# Mutating a minibinder against a Spiroplasma glucose transporter subunit

The binder covers a surface of PTS glucose transporter subunit IIA, from an unclassified Spiroplasma, where a hydrophobic patch of phenylalanine, valine, leucine and methionine lies beside several acidic side chains.

Target sequence: MFSFGNFFKKKQIEILSPVDGEAINITDVDDEVFNEKMLGDGVALIPAANEFYAPFAGTITSIFPTNHAYGIQHRTKVECLLHIGLDTVNLKGRGFEPKVKQGQKVKANELLAVVNWSEIAGEIKSNQSPLIFLPDSLKGKKITNIKLGAVKAGEVIAIIQ

Starting minibinder, 63 residues: MKEKYRIYYMFKNQPGPLKIEGIRSIEEARKVVKEIRREYKNIKKIKVLKEQSNGKWVQVYDV

The predicted pose of the binder on its target:
């Protein structure tokens, strides 16, 4: 018989890499708002691919009008900010193709956006892409078990518990 | 004289910050913050950062 005790042992949230590339510490991002954790704790990805995927199953709560940043909320109400590249708001949407809409429910590893890195590479500060967990949404949970280095989209790179 | 400030601000219901650079005094920073608050009613956060001598950026309060 399945018990609630065993069910709640699995209440941690597995965070998937949104992109093929390299996971780095958030403190190594070349932007002070991210590297000082001013928006929250997290991890960052240096992408080796154009496709970005949902780091967990949830709802798209917001998309910045220039399509470089995505708010995604888990059923537990933990919410992340996926920010693709640095200073990429300045591109005014060029190079970003959203594949989801605000309010849309997504599965883990569902395609969110396609980014034409080759088109925009000379116009951005960096392709470092922070994945931030909004502190007010954590309700005492913490990001743990961060995996750094080479990762593939859909691979578990952190746990929120 | 060589002070550098940046302002980061976020709107409710939009993910990610906007940045204003090129601010050279705390008085200018306060003016810009006041303008942001007057112009927009949906601000979630505003942070003012000052560059330190070691190149790091530290939040300034009372702005």
């Amino acid at each position: 018989m399945f018990s609630f005790g065993n069910f709640f042992k699995k209440k941690q949230i597995e965070i998937l890499s949104p992109v093929d590339g390299e996971a780095i510490n958030i403190t190594d991002v070349d932007d002070e708002v991210f590297n000082e954790k001013m928006l929250g704790d997290g991890v960052a990805l240096i992408p080796a691919a154009n496709e970005f995927y949902a780091p967990f199953a949830g709802t798209i709560t917001s998309i910045f009008p220039t399509n470089h940043a995505y708010g995604i909320q888990h059923r537990t109400k933990v919410e992340c900010l996926l920010h693709i590249g640095l200073d990429t708001v300045n591109l005014k949407g060029r190079g970003f193709e959203p594949k989801v809409k605000q309010g849309q429910k997504v599965k883990a590893n569902e395609l969110l956006a396609v980014v034409n890195w080759s088109e925009i590479a000379g116009e951005i500060k960096s392709n470092q892409s922070p994945l931030i967990f909004l502190p007010d949404s954590l309700k005492g949970k913490k990001i743990t078990n961060i995996k750094l280095g080479a990762v593939k989209a859909g691979e578990v790179i952190a746990i929120i518990q | 004289m060589k002070e550098k400030y940046r302002i980061y601000y976020m709107f409710k219901n939009q993910p990610g910050p906007l940045k204003i650079e090129g601010i050279r005094s705390i008085e200018e920073a306060r003016k810009v913050v006041k303008e942001i608050r007057r112009e927009y009613k949906n601000i979630k956060k505003i942070k003012v950062l000052k560059e330190q001598s070691n190149g790091k950026w530290v939040q300034v309060y009372d702005v």

All structures and binding outcomes described here come from computation rather than measurement. Each mutant is built from the best design so far, the incumbent, and compared with it. Mutations are always in the binder.

## R6->K

Under R6->K, the predicted affinity stays about level. Arginine in the binder's first strand rests against target E32 and forms a salt bridge with it. Lysine, also long and positive, does both, which plausibly explains the tie. The incumbent keeps R6.

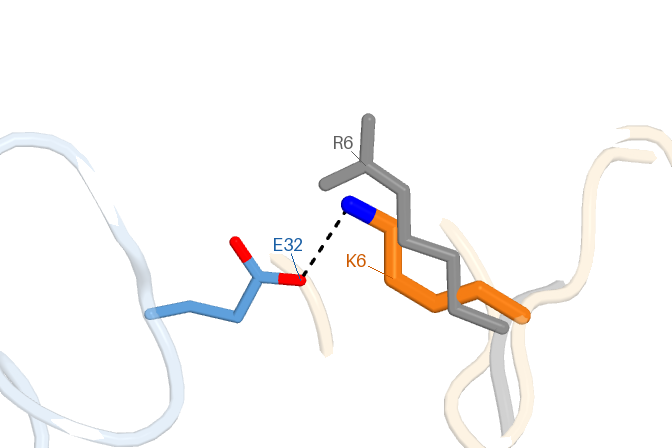
R6->K beside target E32, with the old side chain gray, the new one orange and target residues blue. The close-ups each come from a single predicted structure, whose polar contacts are dashed; the discussion ignores those that don't recur across predictions.

## R6->H and K19->N

Benchmarked against the incumbent, the mutant with R6->H and K19->N ranks far lower for predicted binding. It replaces both the partner of target E32 and the second-strand lysine that pairs with target D31 and D87. No reliable bound structure emerges, and either mutation could be responsible.

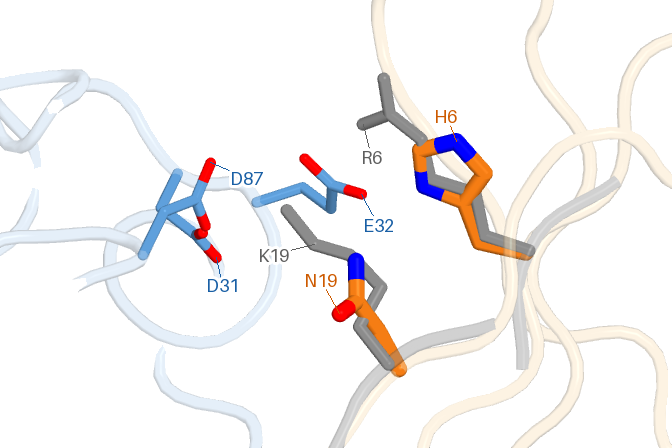
R6->H and K19->N laid onto the earlier design's pose, with target D31, E32 and D87.

## K19->N

Relative to the incumbent, K19->N alone greatly weakens the modelled association. The mutant cannot be placed with confidence, but a short, neutral asparagine presumably cannot replace the salt bridges to target D31 and D87. This mutation could account for the preceding loss by itself, leaving the effect of histidine unknown.

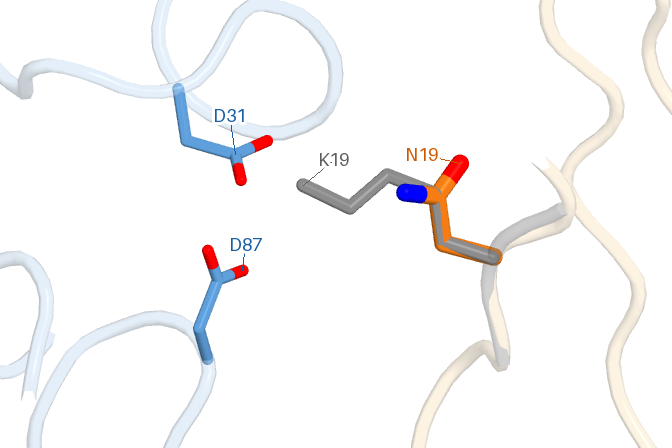
K19->N laid onto the earlier design's pose, with target D31 and D87.

## Y8->D

Y8->D is expected to leave the binder holding the target far less tightly. The first-strand tyrosine hydrogen-bonds to target D31 and E32 and lies against E32 and V33. Aspartate's placement is uncertain, but it would remove the ring and bring negative charge toward two acids.

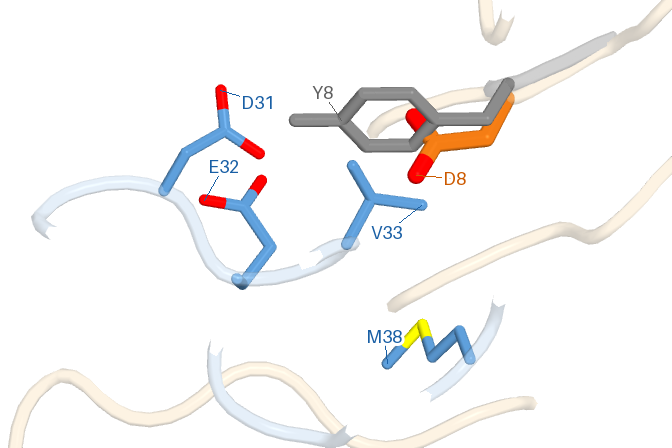
Y8->D laid onto the earlier design's pose, with target D31, E32, V33 and M38.

## E28->K

Under E28->K, the computed affinity drops sharply. E28 sits in the binder's helix without any steady target contact, and the mutant has no dependable pose. The contacts do not explain the cost of this charge reversal.

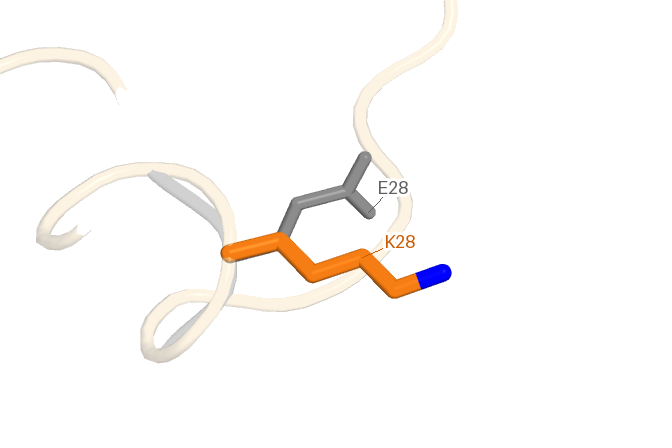
E28->K laid onto the earlier design's pose, with no target residue near enough to draw.

## R6->I

Set against the incumbent, the R6->I mutant ranks far lower for predicted binding. Its bound arrangement is unresolved. Isoleucine cannot form arginine's salt bridge with target E32, but it is also shorter and branches near the backbone, so shape could matter as much as charge.

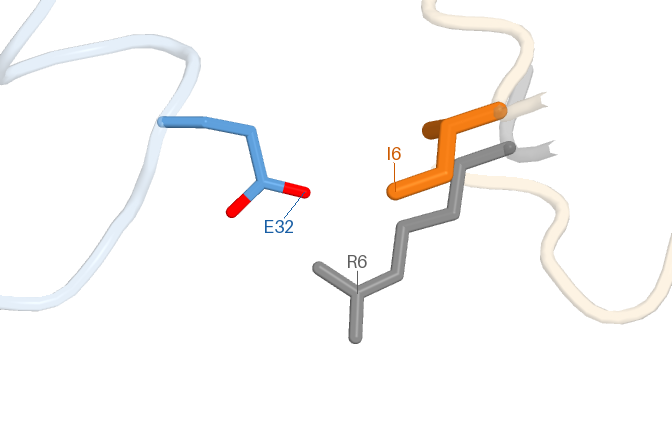
R6->I beside target E32.

## R24->T

Relative to the incumbent, R24->T strengthens the predicted association. Neither residue at this binder loop position touches the target consistently, so the contacts offer no explanation. The mutant becomes the incumbent, and T24 is carried forward.

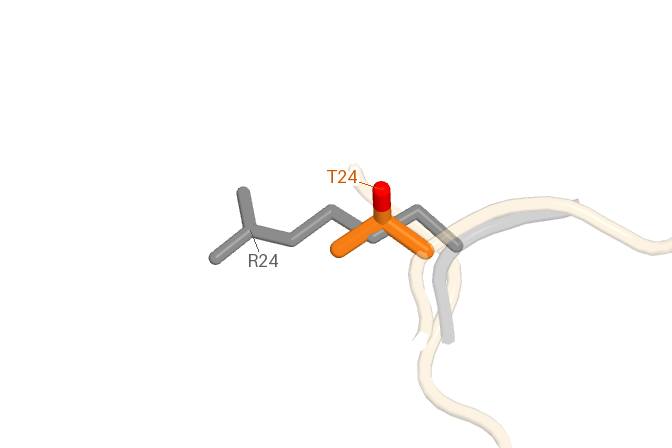
R24->T, with no target residue near enough to draw.

## P15->T

P15->T is predicted to leave the binder attached far less tightly. This loop proline nestles against target S62, I63, F64, A69 and Y70, whereas the threonine mutant finds no convincing position. The ring probably supplies both a compact nonpolar surface and a stiff backbone.

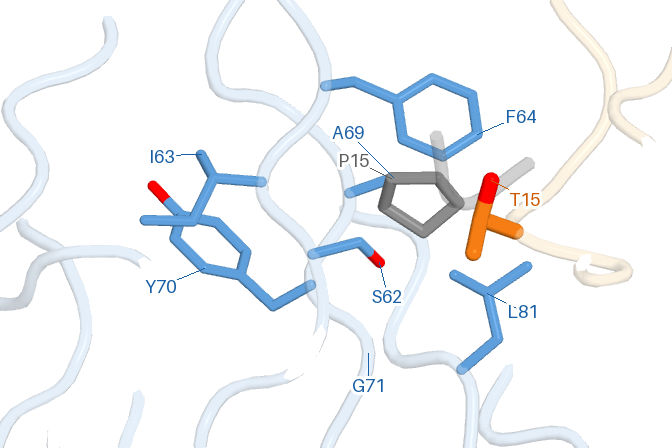
P15->T among target S62, I63, F64, A69 and Y70.

## R6->M and K47->A

Under R6->M with K47->A, the predicted affinity rises. Methionine gives up the salt bridge but still lies against target E32, reaches V33, and removes a positive charge near target K125. In the third strand, alanine loses lysine's contact with target M38.

Nearby, binder Y8 trades its hydrogen bonds and its packing against target E32 for contact with target M38. Binder K19 now touches target V33, while binder E21 approaches the like-charged target E32. Added nonpolar contact may outweigh the polar losses, though neither mutation can be credited alone. Both enter the incumbent.

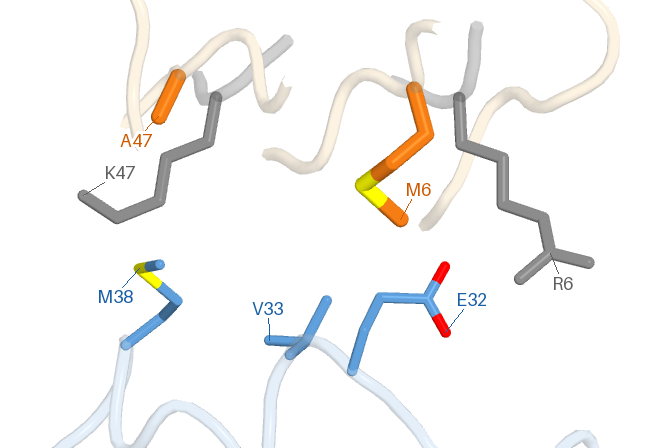
R6->M and K47->A with target E32, V33 and M38.

## Y8->I and L18->Y

Benchmarked against the incumbent, the mutant with Y8->I and L18->Y ranks far lower for computed binding. Beforehand, Y8 touches target V33, M38 and L39, and second-strand L18 touches target F64 and V89. Shrinking one side chain or enlarging the other could spoil this fit, but there is no trustworthy structure to show how.

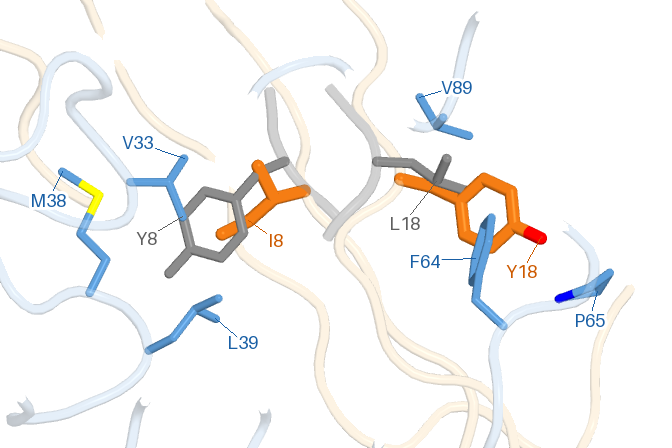
Y8->I and L18->Y with target V33, M38, L39, F64 and V89.

## M6->K

Relative to the incumbent, M6->K weakens the modelled association. Lysine restores the salt bridge to target E32, and binder Y8 regains its hydrogen bonds to target D31 and E32. However, target V33 loses contact with binder positions 6 and 19, target M38 with binder Y8, and target F34 with binder P17. Here nonpolar packing seems worth more than the recovered polar bonds, and M6 stays.

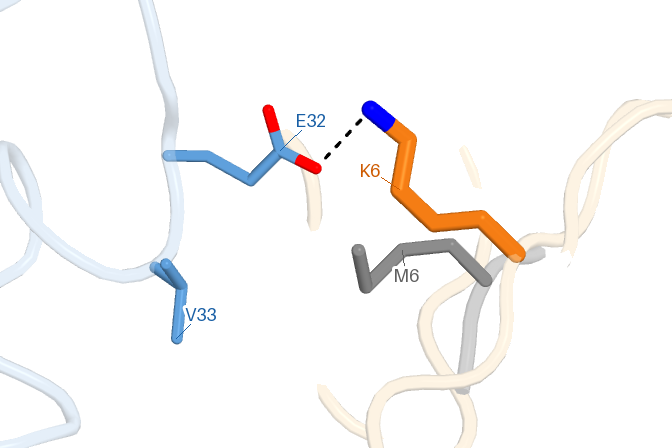
M6->K beside target E32 and V33.

## M6->K, K45->I and A47->I

Together, M6->K, K45->I and A47->I are expected to leave the binder gripping the target more tightly. In the third strand, I47 reaches target M38, which alanine did not, while I45 exchanges lysine's hydrogen bond to that residue's backbone for a glancing touch on target L39. K6 pairs with target E32, and binder E21 is no longer near that acid. Binder Y8 leaves target M38 to hydrogen-bond with target D31, and binder K19 loses contact with target V33.

Since M6->K alone is unfavorable, the gain appears to come from the isoleucines, whose separate effects are unknown. All three mutations enter the incumbent.

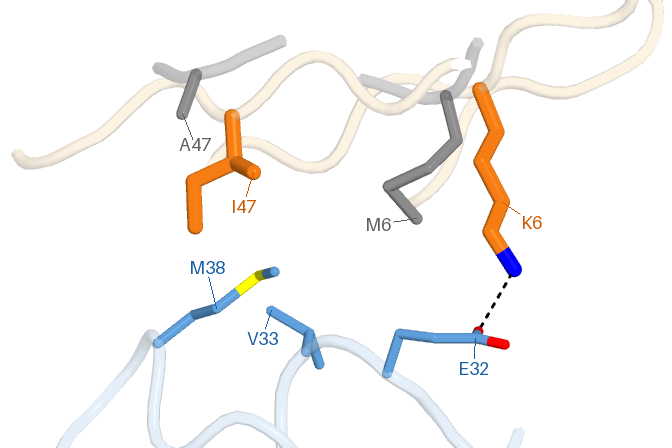
M6->K and A47->I with target E32, V33 and M38.

## Y8->I and W57->F

Under Y8->I with W57->F, the predicted affinity falls steeply. Isoleucine still touches target V33 but loses tyrosine's hydrogen bond and packing with target D31. In the fourth strand, phenylalanine rests on target E32 as tryptophan did. The contacts point toward position 8, although the mutations are not tested separately.

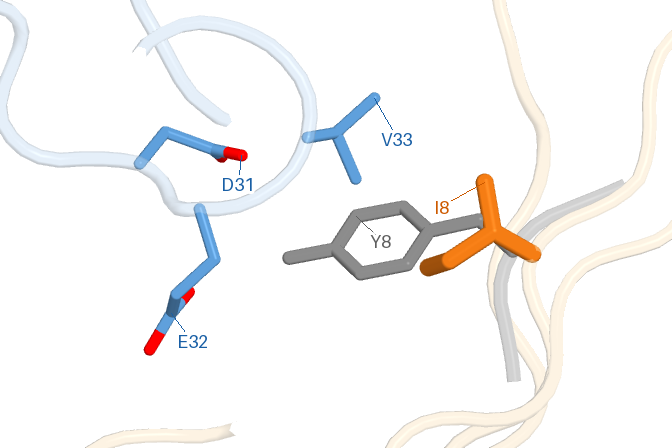
Y8->I beside target D31, E32 and V33.

## I7->V, L18->I and I45->L

Compared with the incumbent, the mutant with I7->V, L18->I and I45->L ranks about equally for predicted binding. Position 7 makes no steady target contact either way. I18 keeps target F64 but loses V89, while L45 meets target L39 more fully. These conservative changes may cancel or may each matter little, and none is kept.

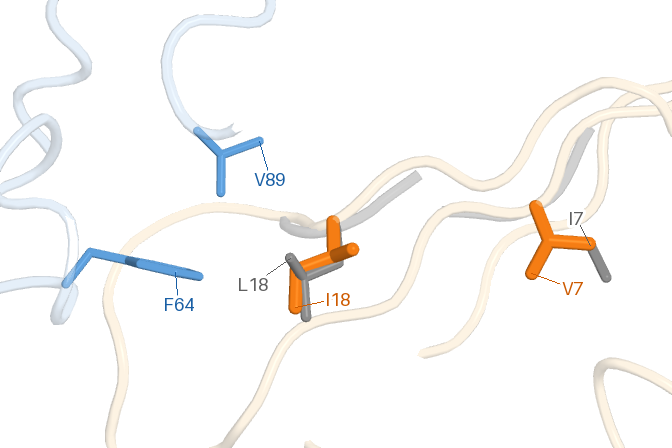
L18->I and I7->V with target F64 and V89.

## M10->R and P17->M

Relative to the incumbent, M10->R with P17->M greatly weakens the computed association. First-strand M10 grazes target L39, and loop residue P17 sits against it. The mutant's pose is uncertain, but either a charge beside that leucine or a more flexible loop could be costly.

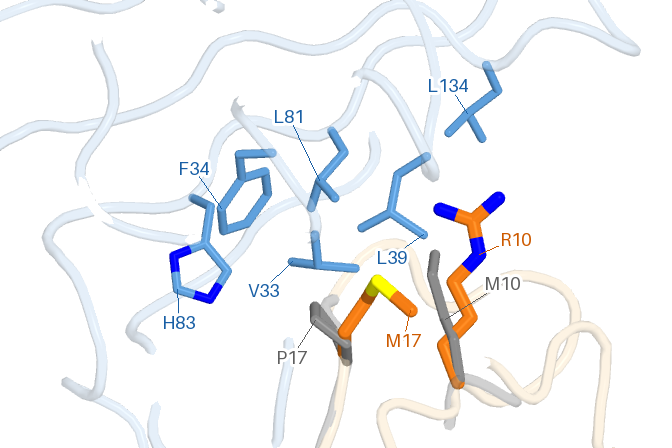
M10->R and P17->M laid onto the earlier design's pose, with target residues including V33, F34 and L39.

## Y8->M, Q14->V and P15->M

Y8->M, Q14->V and P15->M are predicted to leave the binder bound far less tightly. They remove the hydroxyl that bonds to target D31, the loop glutamine lying on target F64 and P65, and the closely fitted proline. No reliable complex results, and the loss cannot be assigned to any one mutation.

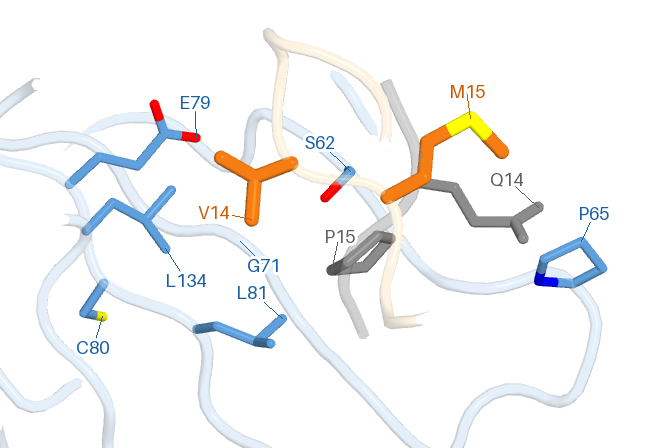
Q14->V and P15->M with target residues including S62, P65, G71 and L81.

## P15->I and P17->D

Under P15->I with P17->D, the modelled affinity moves far downward. The binder gives up the prolines that meet the target around F64 and at L39, and its placement becomes uncertain. A looser loop and a carboxylate facing nonpolar surface are both plausible causes.

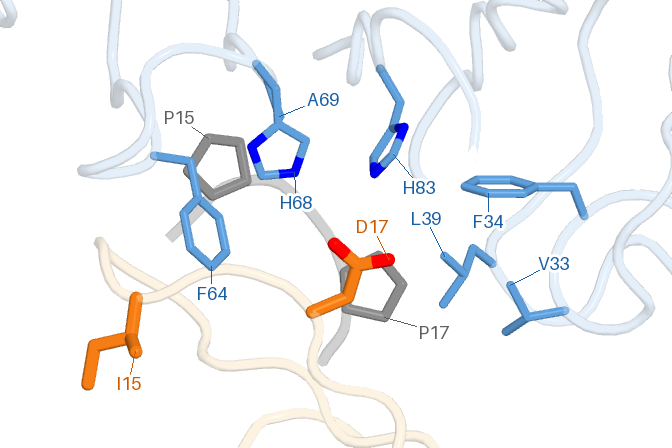
P15->I and P17->D laid onto the earlier design's pose, with target residues including F34, L39, F64 and A69.

## K44->Y

Benchmarked against the incumbent, the K44->Y mutant ranks far lower for predicted binding. This third-strand lysine only brushes target L134, and the mutant has no well-defined pose. So slight a contact does not explain the loss.

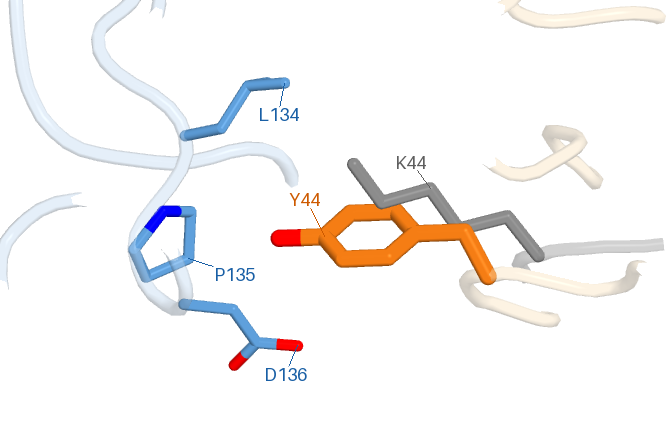
K44->Y near target L134, P135 and D136.

## What this target wants from a binder

The best design overall is the last incumbent: MKEKYKIYYMFKNQPGPLKIEGITSIEEARKVVKEIRREYKNIKIIIVLKEQSNGKWVQVYDV

It carries R6->K, R24->T, K45->I and K47->I. Its interface is confidently modelled, and its predicted binding ranks far above that of the start.

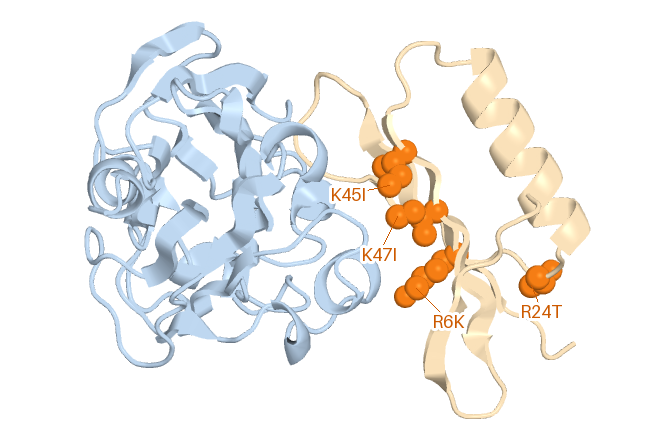
The final complex, with the target pale blue, the binder pale orange and side chains that differ from the start as orange spheres.

On the acidic side of the site, the predictions favor lysine at binder position 19, pairing with target D31 and D87, and tyrosine at 8, spanning target D31 and V33. Binder position 6, beside target E32, appears to need a long, flexible side chain more than a charge: lysine matches arginine, and methionine outranks lysine where they are directly compared. Binder W57 also rests on that glutamate.

On the hydrophobic side, they favor keeping the binder loop of Q14, P15 and P17, which covers target F64 and L39, with the clearest evidence for P15. Leucine or isoleucine appears to suit binder positions 18 and 45, while binder I47 and L49 cover target M38. Away from the interface, threonine is preferred to arginine at binder position 24.

The predictions disfavor a binder with isoleucine at 6, aspartate at 8, threonine at 15 or asparagine at 19, and every combination that removes Y8 or P15 fares poorly. They also argue against E28->K and K44->Y, so a position with little target contact cannot be assumed free to change.